Biochemist: The starting design is an 80-residue minibinder, and its target is a bacterial transcriptional regulator of the TetR family.

Target sequence: MHPRKIEIVTAAVTCFLERGYHQTGIRDIARQAGVSLGNLYNHFAGKEAVLAFIAELEGRELAAFVDMLSDPEEPYAALERFIWAYAAYAARPENALLGLELMAEALRNPTISQVFDGNRHQLVAALMGCLERGVSTGRFRHLDDTRALALMILDTLEGQGLRQLDRKTPDPDAVRTLCAVLTTGLLARDQSPPPVPCNTPCSSA

Starting binder: MSRKELRRRLRSLLRRVRASVANINNDMSVAEKKALLRAQNREAEQLVEDGGGGLTQEEFELLGAVYVAAGLYRGLIKRL

Structure prediction before any mutation:
Amino acid sequence: MHPRKIEIVTAAVTCFLERGYHQTGIRDIARQAGVSLGNLYNHFAGKEAVLAFIAELEGRELAAFVDMLSDPEEPYAALERFIWAYAAYAARPENALLGLELMAEALRNPTISQVFDGNRHQLVAALMGCLERGVSTGRFRHLDDTRALALMILDTLEGQGLRQLDRKTPDPDAVRTLCAVLTTGLLARDQSPPPVPCNTPCSSA
Amino acid sequence: MSRKELRRRLRSLLRRVRASVANINNDMSVAEKKALLRAQNREAEQLVEDGGGGLTQEEFELLGAVYVAAGLYRGLIKRL
């Protein structure tokens, strides 16, 4: 871990959130970080390199979510854990605000979205894998389009994060509702917890 | 259970999961580490159920952090 890189990235995120990505210059980042412009250039070639490092750090954070979704034994429990954890991650104001700012900038400069494409693809693939294991093991009902469902889950979780910025709706209830809807719609008809085997003779015997 | 007790238990669980991550190279077998991971995930799930309907924002964030740390632990175990 290079503490100077982390200081610069932290300053860059602050600048992006306060001014917007487009309006932030490399000199603004150096001033915010309390480092010389020369020192900043020793670590990053420019604003785009700082953004690429932010994407790399995000990729490291997302690895835990990918690993969480890889649980082979309980695909529905893995999905529920993911929904709760990712909802919390997405609802962090810094994540929601930065995401919104970068999405708006990507409309003008598609290379912005390309910086994060690998992270998104990996997460979508992991979520699809979890759903597909649920189908193949009989835990989930047949799904016509696992990719579409994975994307809708992610969009829902990210959207609740944006709504929290608006401060109109507390989002733990939204997460609980999503889980309830998935229980009704996703689990195969006979997928309830297996009955505990009777370890005493039944009275009718 | 009170909200205060729920937060206390979530913080305690978070510390324990993080300790498991930090001690990945201890003397526990892979099978024992997997069993601990399963127990930690079950404890988190039970705390959510016992906490009832609505979680506060802090409880929501604590639960998310527990699951992220457990996901990290799973990844580390897999690389052993």
């Amino acid at each position: 871990m290079h503490p100077r890189k982390i200081e610069i990235v932290t300053a860059a995120v602050t600048c992006f959130l306060e001014r917007g990505y487009h309006q932030t210059g490399i000199r603004d980042i150096a001033r915010q970080a309390g480092v010389s412009l020369g020192n900043l250039y020793n670590h990053f070639a420019g604003k785009e390199a700082v953004l690429a490092f932010i994407a790399e750090l995000e990729g490291r954070e997302l690895a835990a979510f990918v690993d969480m979704l890889s649980d082979p034994e309980e695909p529905y429990a893995a999905l529920e854990r993911f929904i709760w954890a990712y909802a919390a991650y997405a609802a962090r104001p810094e994540n929601a605000l930065l995401g919104l700012e970068l999405m708006a900038e990507a409309l003008r400069n598609p290379t912005i979205s390309q910086v994060f494409d690998g992270n998104r693809h990996q997460l979508v693939a992991a979520l699809m894998g979890c759903l597909e294991r649920g189908v193949s093991t009989g835990r989930f009902r047949h799904l016509d389009d696992t990719r579409a469902l994975a994307l809708m889950i992610l969009d829902t979780l990210e959207g609740q994060g944006l709504r929290q910025l608006d401060r109109k709706t507390p989002d733990p209830d939204a997460v609980r509702t999503l889980c309830a809807v998935l229980t009704t719609g996703l689990l195969a008809r006979d997928q309830s917890p297996p009955p505990v085997p009777c370890n005493t003779p039944c009275s009718s015997a | 259970m009170s909200r205060k007790e729920l937060r206390r238990r979530l913080r305690s669980l978070l510390r324990r999961v993080r300790a498991s991550v930090a001690n990945i190279n201890n003397d526990m077998s892979v099978a024992e580490k997997k069993a601990l991971l399963r127990a930690q995930n079950r404890e988190a799930e039970q705390l959510v159920e016992d906490g009832g309907g609505g979680l506060t924002q802090e409880e929501f964030e604590l639960l998310g952090a527990v699951y992220v740390a457990a996901g990290l632990y799973r990844g580390l175990i897999k690389r052993l």

How does the binder sit on the target?

Structural biologist: It has three helices, but it takes up no well-defined position on the target. All structures and binding outcomes here come from a prediction model, not from measurement. Each step is compared with the parent sequence, meaning the best design up to that point.

Biochemist: The first step is N41D/V68A, in the binder's second and third helices. How does it fare?

Structural biologist: It is computed to be unfavorable, so the start remains the parent sequence. Asp41 puts a negative charge where an amide was, and Ala68 trims a hydrophobic side chain. Neither design has a reliable placement, and the effects of the two substitutions can't be separated.

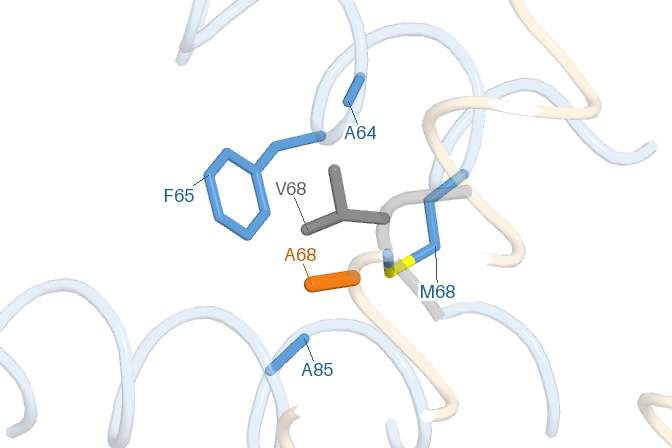
V68A is shown with the old side chain in gray, the new one in orange, and target Ala64, Phe65, Met68 and Ala85 in blue. Throughout, dashed lines are the polar contacts of just the one model drawn; the discussion ignores those that don't recur across predictions.

Biochemist: What about R38P, in the second helix?

Structural biologist: It underperforms in silico and is dropped. Proline removes a positive charge and lacks the backbone NH that a helix uses for hydrogen bonding. It may disturb the helix, though there are no dependable contacts to reason from.

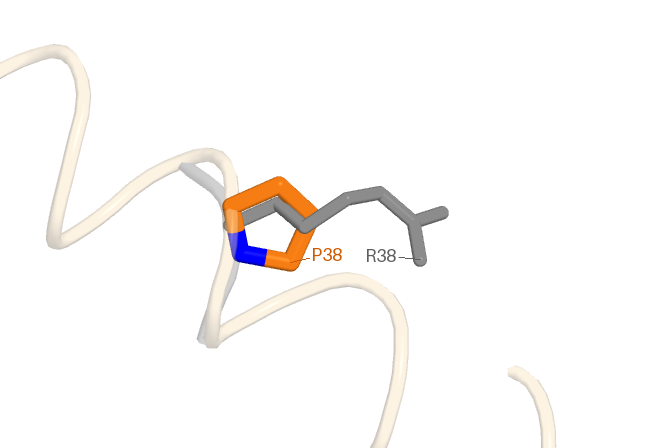
R38P is shown with the old binder laid onto the new pose and no target residue near enough to draw.

Biochemist: And V68I/G75S, both in the third helix?

Structural biologist: The pair is disfavored by the calculation and set aside. Each position gains a little bulk, and Ser75 adds a hydroxyl. The binder's placement is still uncertain, so contacts offer no explanation.

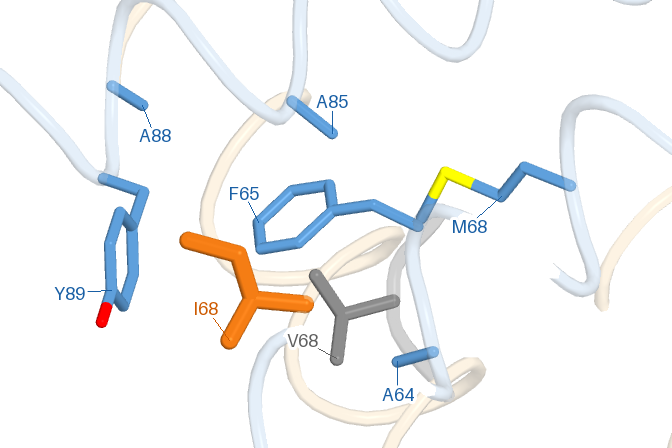
V68I is shown with target Ala64, Phe65, Met68, Ala85, Ala88 and Tyr89.

Biochemist: T56V/F60M changes the loop before the third helix and the helix itself. What happens?

Structural biologist: That variant is predicted to bind worse and isn't kept. Valine replaces the threonine hydroxyl with a methyl, while methionine trades a rigid aromatic ring for a flexible chain. Either could matter, and without a settled interface I can't say which.

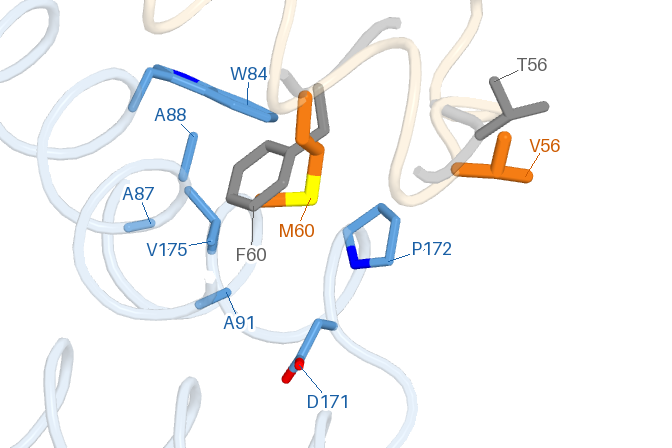
T56V/F60M is shown with target residues including Trp84, Ala87, Ala88, Pro172 and Val175.

Biochemist: What does G54E do in that loop?

Structural biologist: It is computed to be unfavorable, leaving the parent sequence unchanged. Glycine allows backbone turns that glutamate adopts less readily, so the loop may be strained, or the charge may be unwelcome. Both are guesses, since neither version docks convincingly.

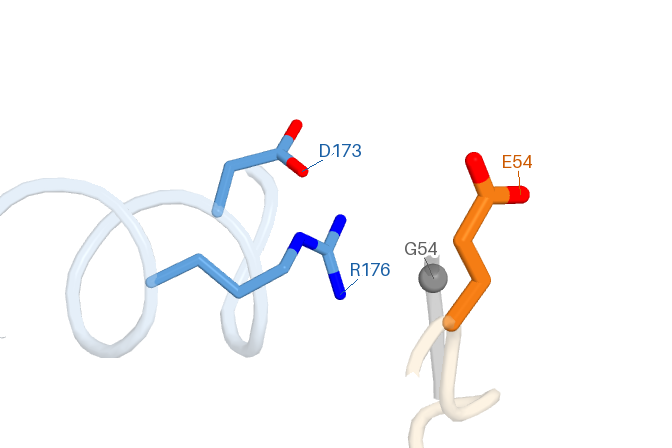
G54E is shown with target Asp173 and Arg176.

Biochemist: How about E45D, in the second helix?

Structural biologist: It is predicted to bind far better and becomes the parent sequence. With Glu45 the binder has no definite placement; now it has one, with Asp45 forming a salt bridge to target Arg81. The charge is the same and the side chain is just a methylene shorter, so geometry is the likely reason. Aspartate may hold its carboxylate at a more suitable distance, with less flexibility to give up on pairing.

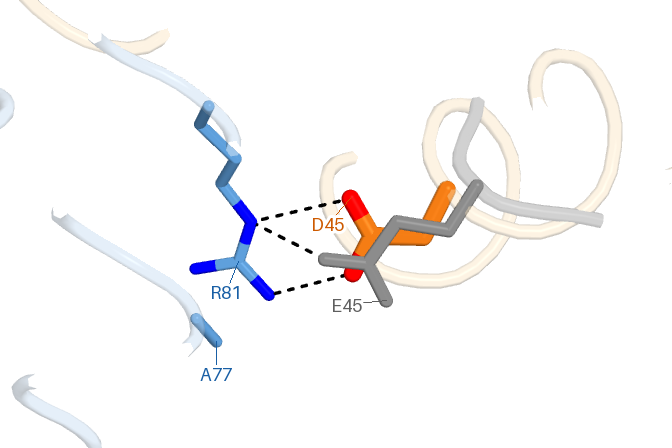
E45D is shown with target Ala77 and Arg81.

Biochemist: What comes of Q57L, early in the third helix?

Structural biologist: It underperforms the new parent sequence in silico, so Gln57 stays. The glutamine rests against target Pro170, whereas leucine makes no consistent contact with the target. A hydrophobic residue might seem a natural partner for a proline ring, but leucine's shorter, branched shape may not reach it as well.

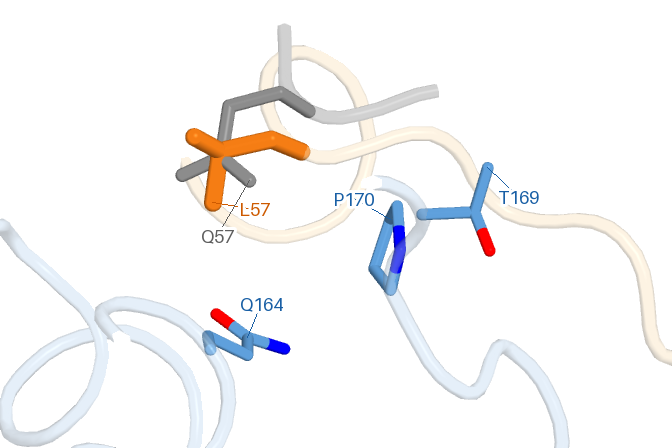
Q57L is shown with target Gln164, Thr169 and Pro170.

Biochemist: And V48D, in the second helix?

Structural biologist: That is strongly disfavored by the calculation and is discarded. Binder Val48 lies against target Trp84, and with aspartate there the whole binder loses its defined position. Burying a carboxylate against the indole ring would mean stripping away its water, which probably costs more than this interface can repay.

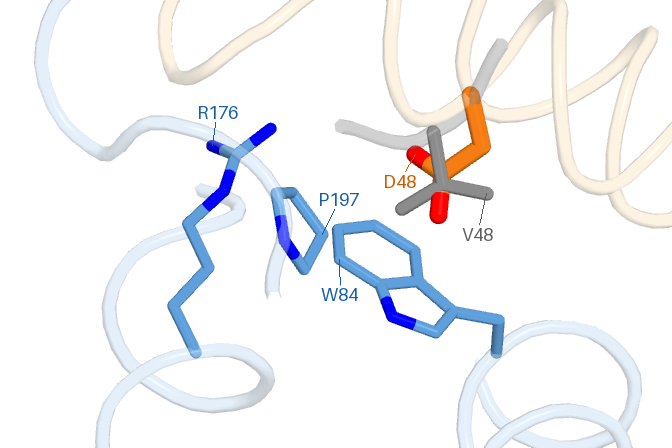
V48D is shown with target Trp84, Arg176 and Pro197.

Biochemist: How does R74Q do, toward the end of the third helix?

Structural biologist: It is predicted to bind far worse, so Arg74 is retained. The arginine lies against target Asp67 and Asp71 and forms a salt bridge with Asp71. Glutamine still touches Asp71 and hydrogen-bonds to the backbone of Asp67, but it has no charge to pair. Farther away, binder Gln57 loses target Pro170 and binder Phe60 loses target Ala87, suggesting that the arginine helps seat the entire helix.

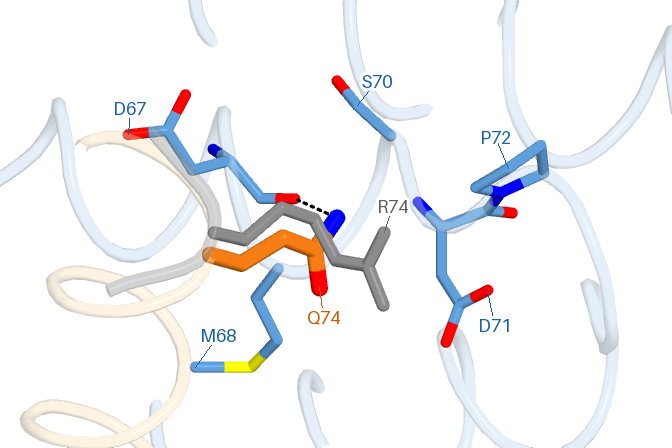
R74Q is shown with target Asp67, Met68, Ser70, Asp71 and Pro72.

Biochemist: What about L55I, in the loop?

Structural biologist: It is computed to be about neutral, and the parent sequence keeps Leu55. Both isomers nestle against target Trp84 and Pro172, so this spot appears to accept either hydrophobic shape. Binder Phe60 also picks up contact with Pro172, to no evident advantage.

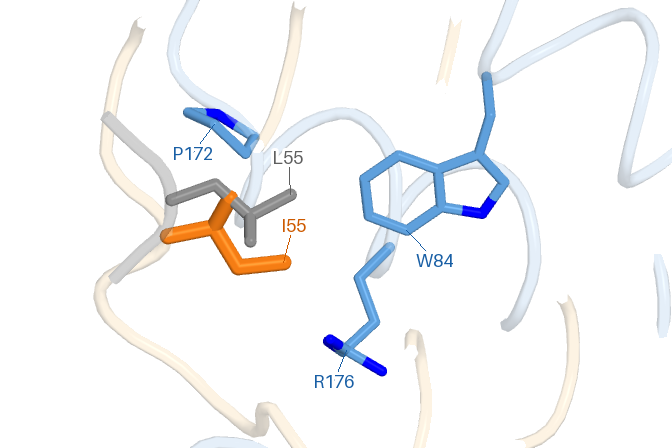
L55I is shown with target Trp84, Pro172 and Arg176.

Biochemist: R3F/F60E alters the first and third helices. What is the result?

Structural biologist: It underperforms by a wide margin in silico and is dropped. In the parent sequence, Arg3 has no lasting contact with the target, while Phe60 sits among target Trp84, Ala87, Ala88, Pro170 and Val175. The variant can't be placed reliably. A charge in that nonpolar pocket is the likelier cause, although this step doesn't isolate it from R3F.

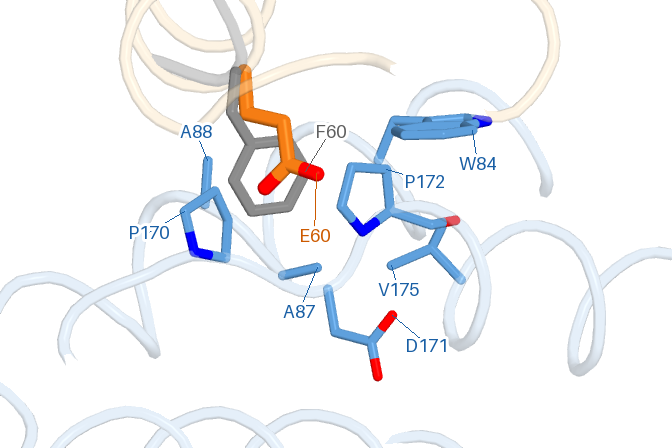
F60E is shown with the variant laid onto the earlier design's pose, with target residues including Trp84, Ala87, Ala88, Pro170 and Val175.

Biochemist: And G53T, in the loop?

Structural biologist: It is favored by the calculation and joins E45D in the parent sequence. Gly53 only grazes target Arg176, whereas Thr53 settles against target Asp173. The backbone of binder Gly54 gains a hydrogen bond to Asp173 too, and the distant binder Lys78 gains one to target Ser70. Threonine supplies surface that glycine lacks, and it may also steady the loop in a shape that suits the target.

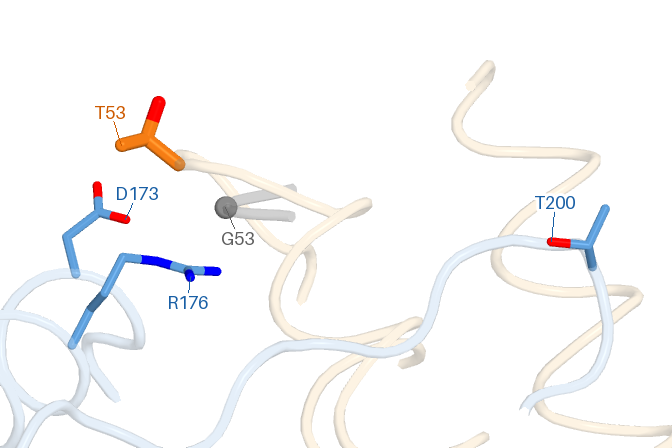
G53T is shown with target Asp173, Arg176 and Thr200.

Biochemist: What does Q57E do?

Structural biologist: It is predicted to bind about as well, and it isn't carried forward. Glutamate leans on target Pro170 just as glutamine does. Taken with the leucine result, this suggests that the length or polar tip these two share matters more than charge.

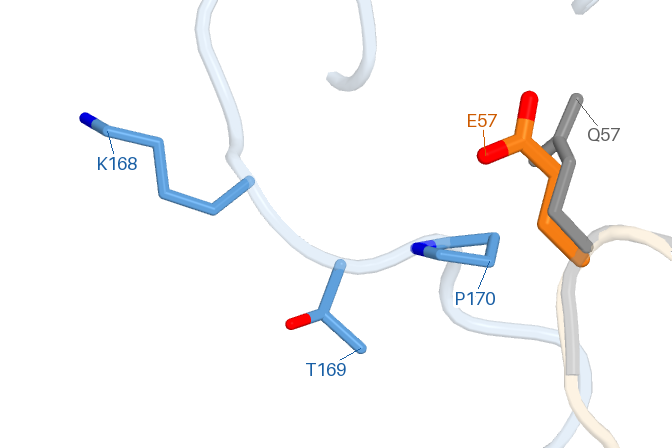
Q57E is shown with target Lys168, Thr169 and Pro170.

Biochemist: How about R42P, in the second helix?

Structural biologist: It is computed to be highly unfavorable and is set aside. Binder Arg42 contacts target Pro197, and the proline variant has no trustworthy placement at all. Beyond removing that side chain, proline probably distorts the helix that presents Asp45 and Val48 to the target.

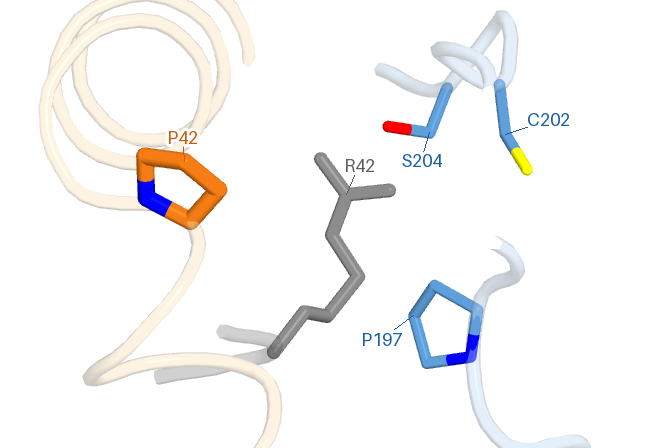
R42P is shown with the variant laid onto the earlier design's pose, with target Pro197, Cys202 and Ser204.

Biochemist: R74K/G75R changes neighbors in the third helix. How does it compare?

Structural biologist: It is heavily disfavored by the calculation, so neither substitution is kept. In the parent sequence, Arg74 pairs with target Asp71 and lies against target Asp67, which binder Gly75 just brushes. The variant loses its defined placement despite offering more positive charge to an acidic patch. Lysine may not reproduce arginine's reach and flat charged group, or Arg75 may crowd the interface; the pair can't tell us which.

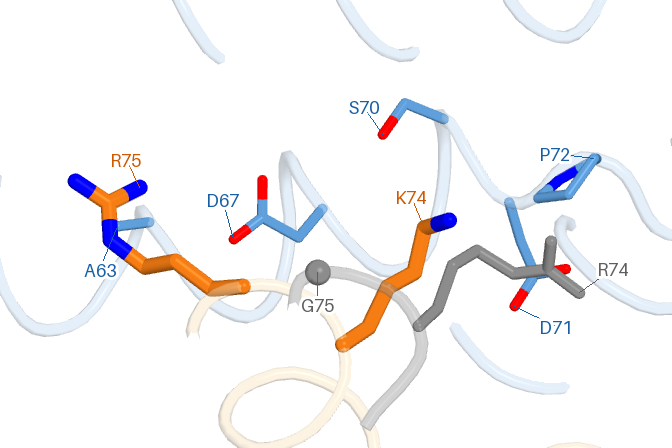
R74K/G75R is shown with target Ala63, Asp67, Ser70, Asp71 and Pro72.

Biochemist: And R74N on its own?

Structural biologist: Predicted binding is far worse, and the arginine stays. Asparagine hydrogen-bonds to the backbone of target Asp67 but gives up the packing and the salt bridge to Asp71. Binder Lys78 also loses its salt bridge to Asp67 and its hydrogen bond to target Ser70. A new contact between binder Arg38 and target Glu73 doesn't compensate. As with glutamine, a neutral amide seems a poor stand-in for arginine.

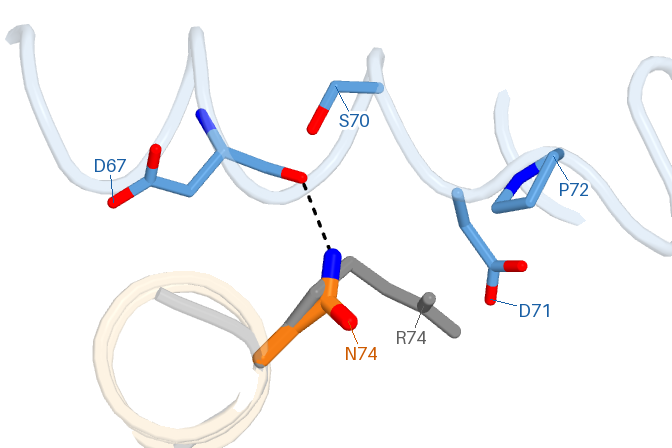
R74N is shown with target Asp67, Ser70, Asp71 and Pro72.

Biochemist: What happens with L63I/K78R, both in the third helix?

Structural biologist: The pair outperforms the parent sequence in silico and is kept. Ile63 rests against target Trp84, as leucine does. Arg78 preserves the salt bridge to target Asp67, though not lysine's hydrogen bond to Ser70. A subtly better fit at either site is possible, but the contacts don't explain the gain, and neither substitution can take the credit alone.

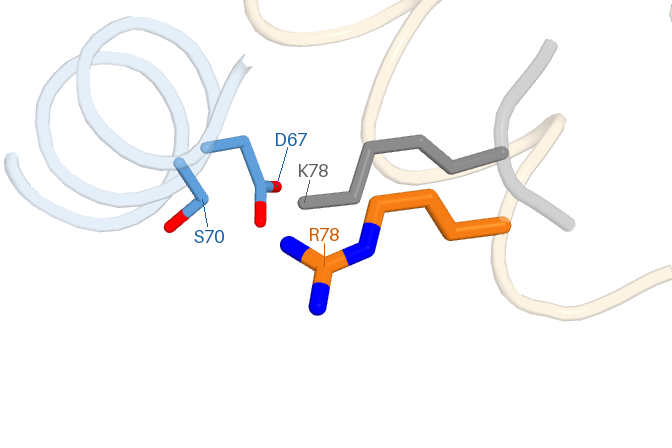
K78R is shown with target Asp67 and Ser70.

Biochemist: Which design ranks highest overall?

Structural biologist: The one carrying E45D/G53T/L63I/K78R. It is predicted to bind far better than the start, and its interface is modelled with confidence.

Its sequence is: MSRKELRRRLRSLLRRVRASVANINNDMSVAEKKALLRAQNREADQLVEDGGTGLTQEEFELIGAVYVAAGLYRGLIRRL

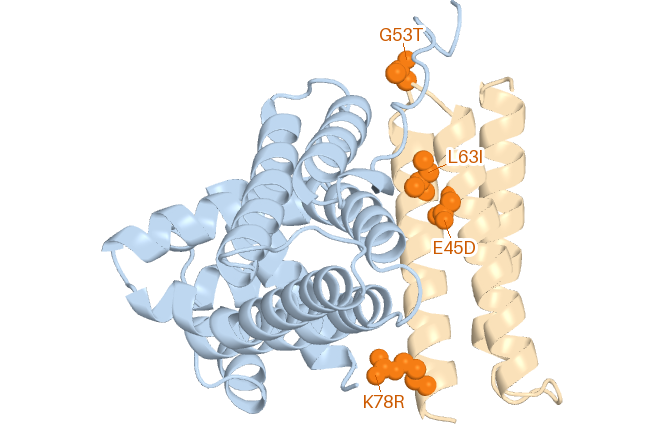
The whole final complex is shown with the target in pale blue, the binder in pale orange and the side chains that differ from the start as orange spheres.

Biochemist: So what does this target want from a binder?

Structural biologist: The predictions favor a hydrophobic center around target Trp84, covered by binder Val48, Leu55, Phe60, Ile63 and Tyr67. Phe60 fills the adjoining nonpolar pocket, Tyr67 also meets target Met68 and Arg81, and binder Val68 rests on target Phe65. Either leucine or isoleucine serves at position 55.

Around that center, they favor complementary charges of a particular shape. Binder position 45 does much better with aspartate than glutamate, pairing with target Arg81, and position 74 does best with arginine, pairing with target Asp71. Binder Arg78 and Arg38 add salt bridges to target Asp67 and Glu73, respectively. In the binder's loop, Thr53 followed by Gly54 suits target Asp173, and just beyond it either glutamine or glutamate at 57 reaches target Pro170.

They disfavor proline in the second helix, leucine at 57, neutral amides at 74, and an acidic residue at 48, at 54 and probably at 60.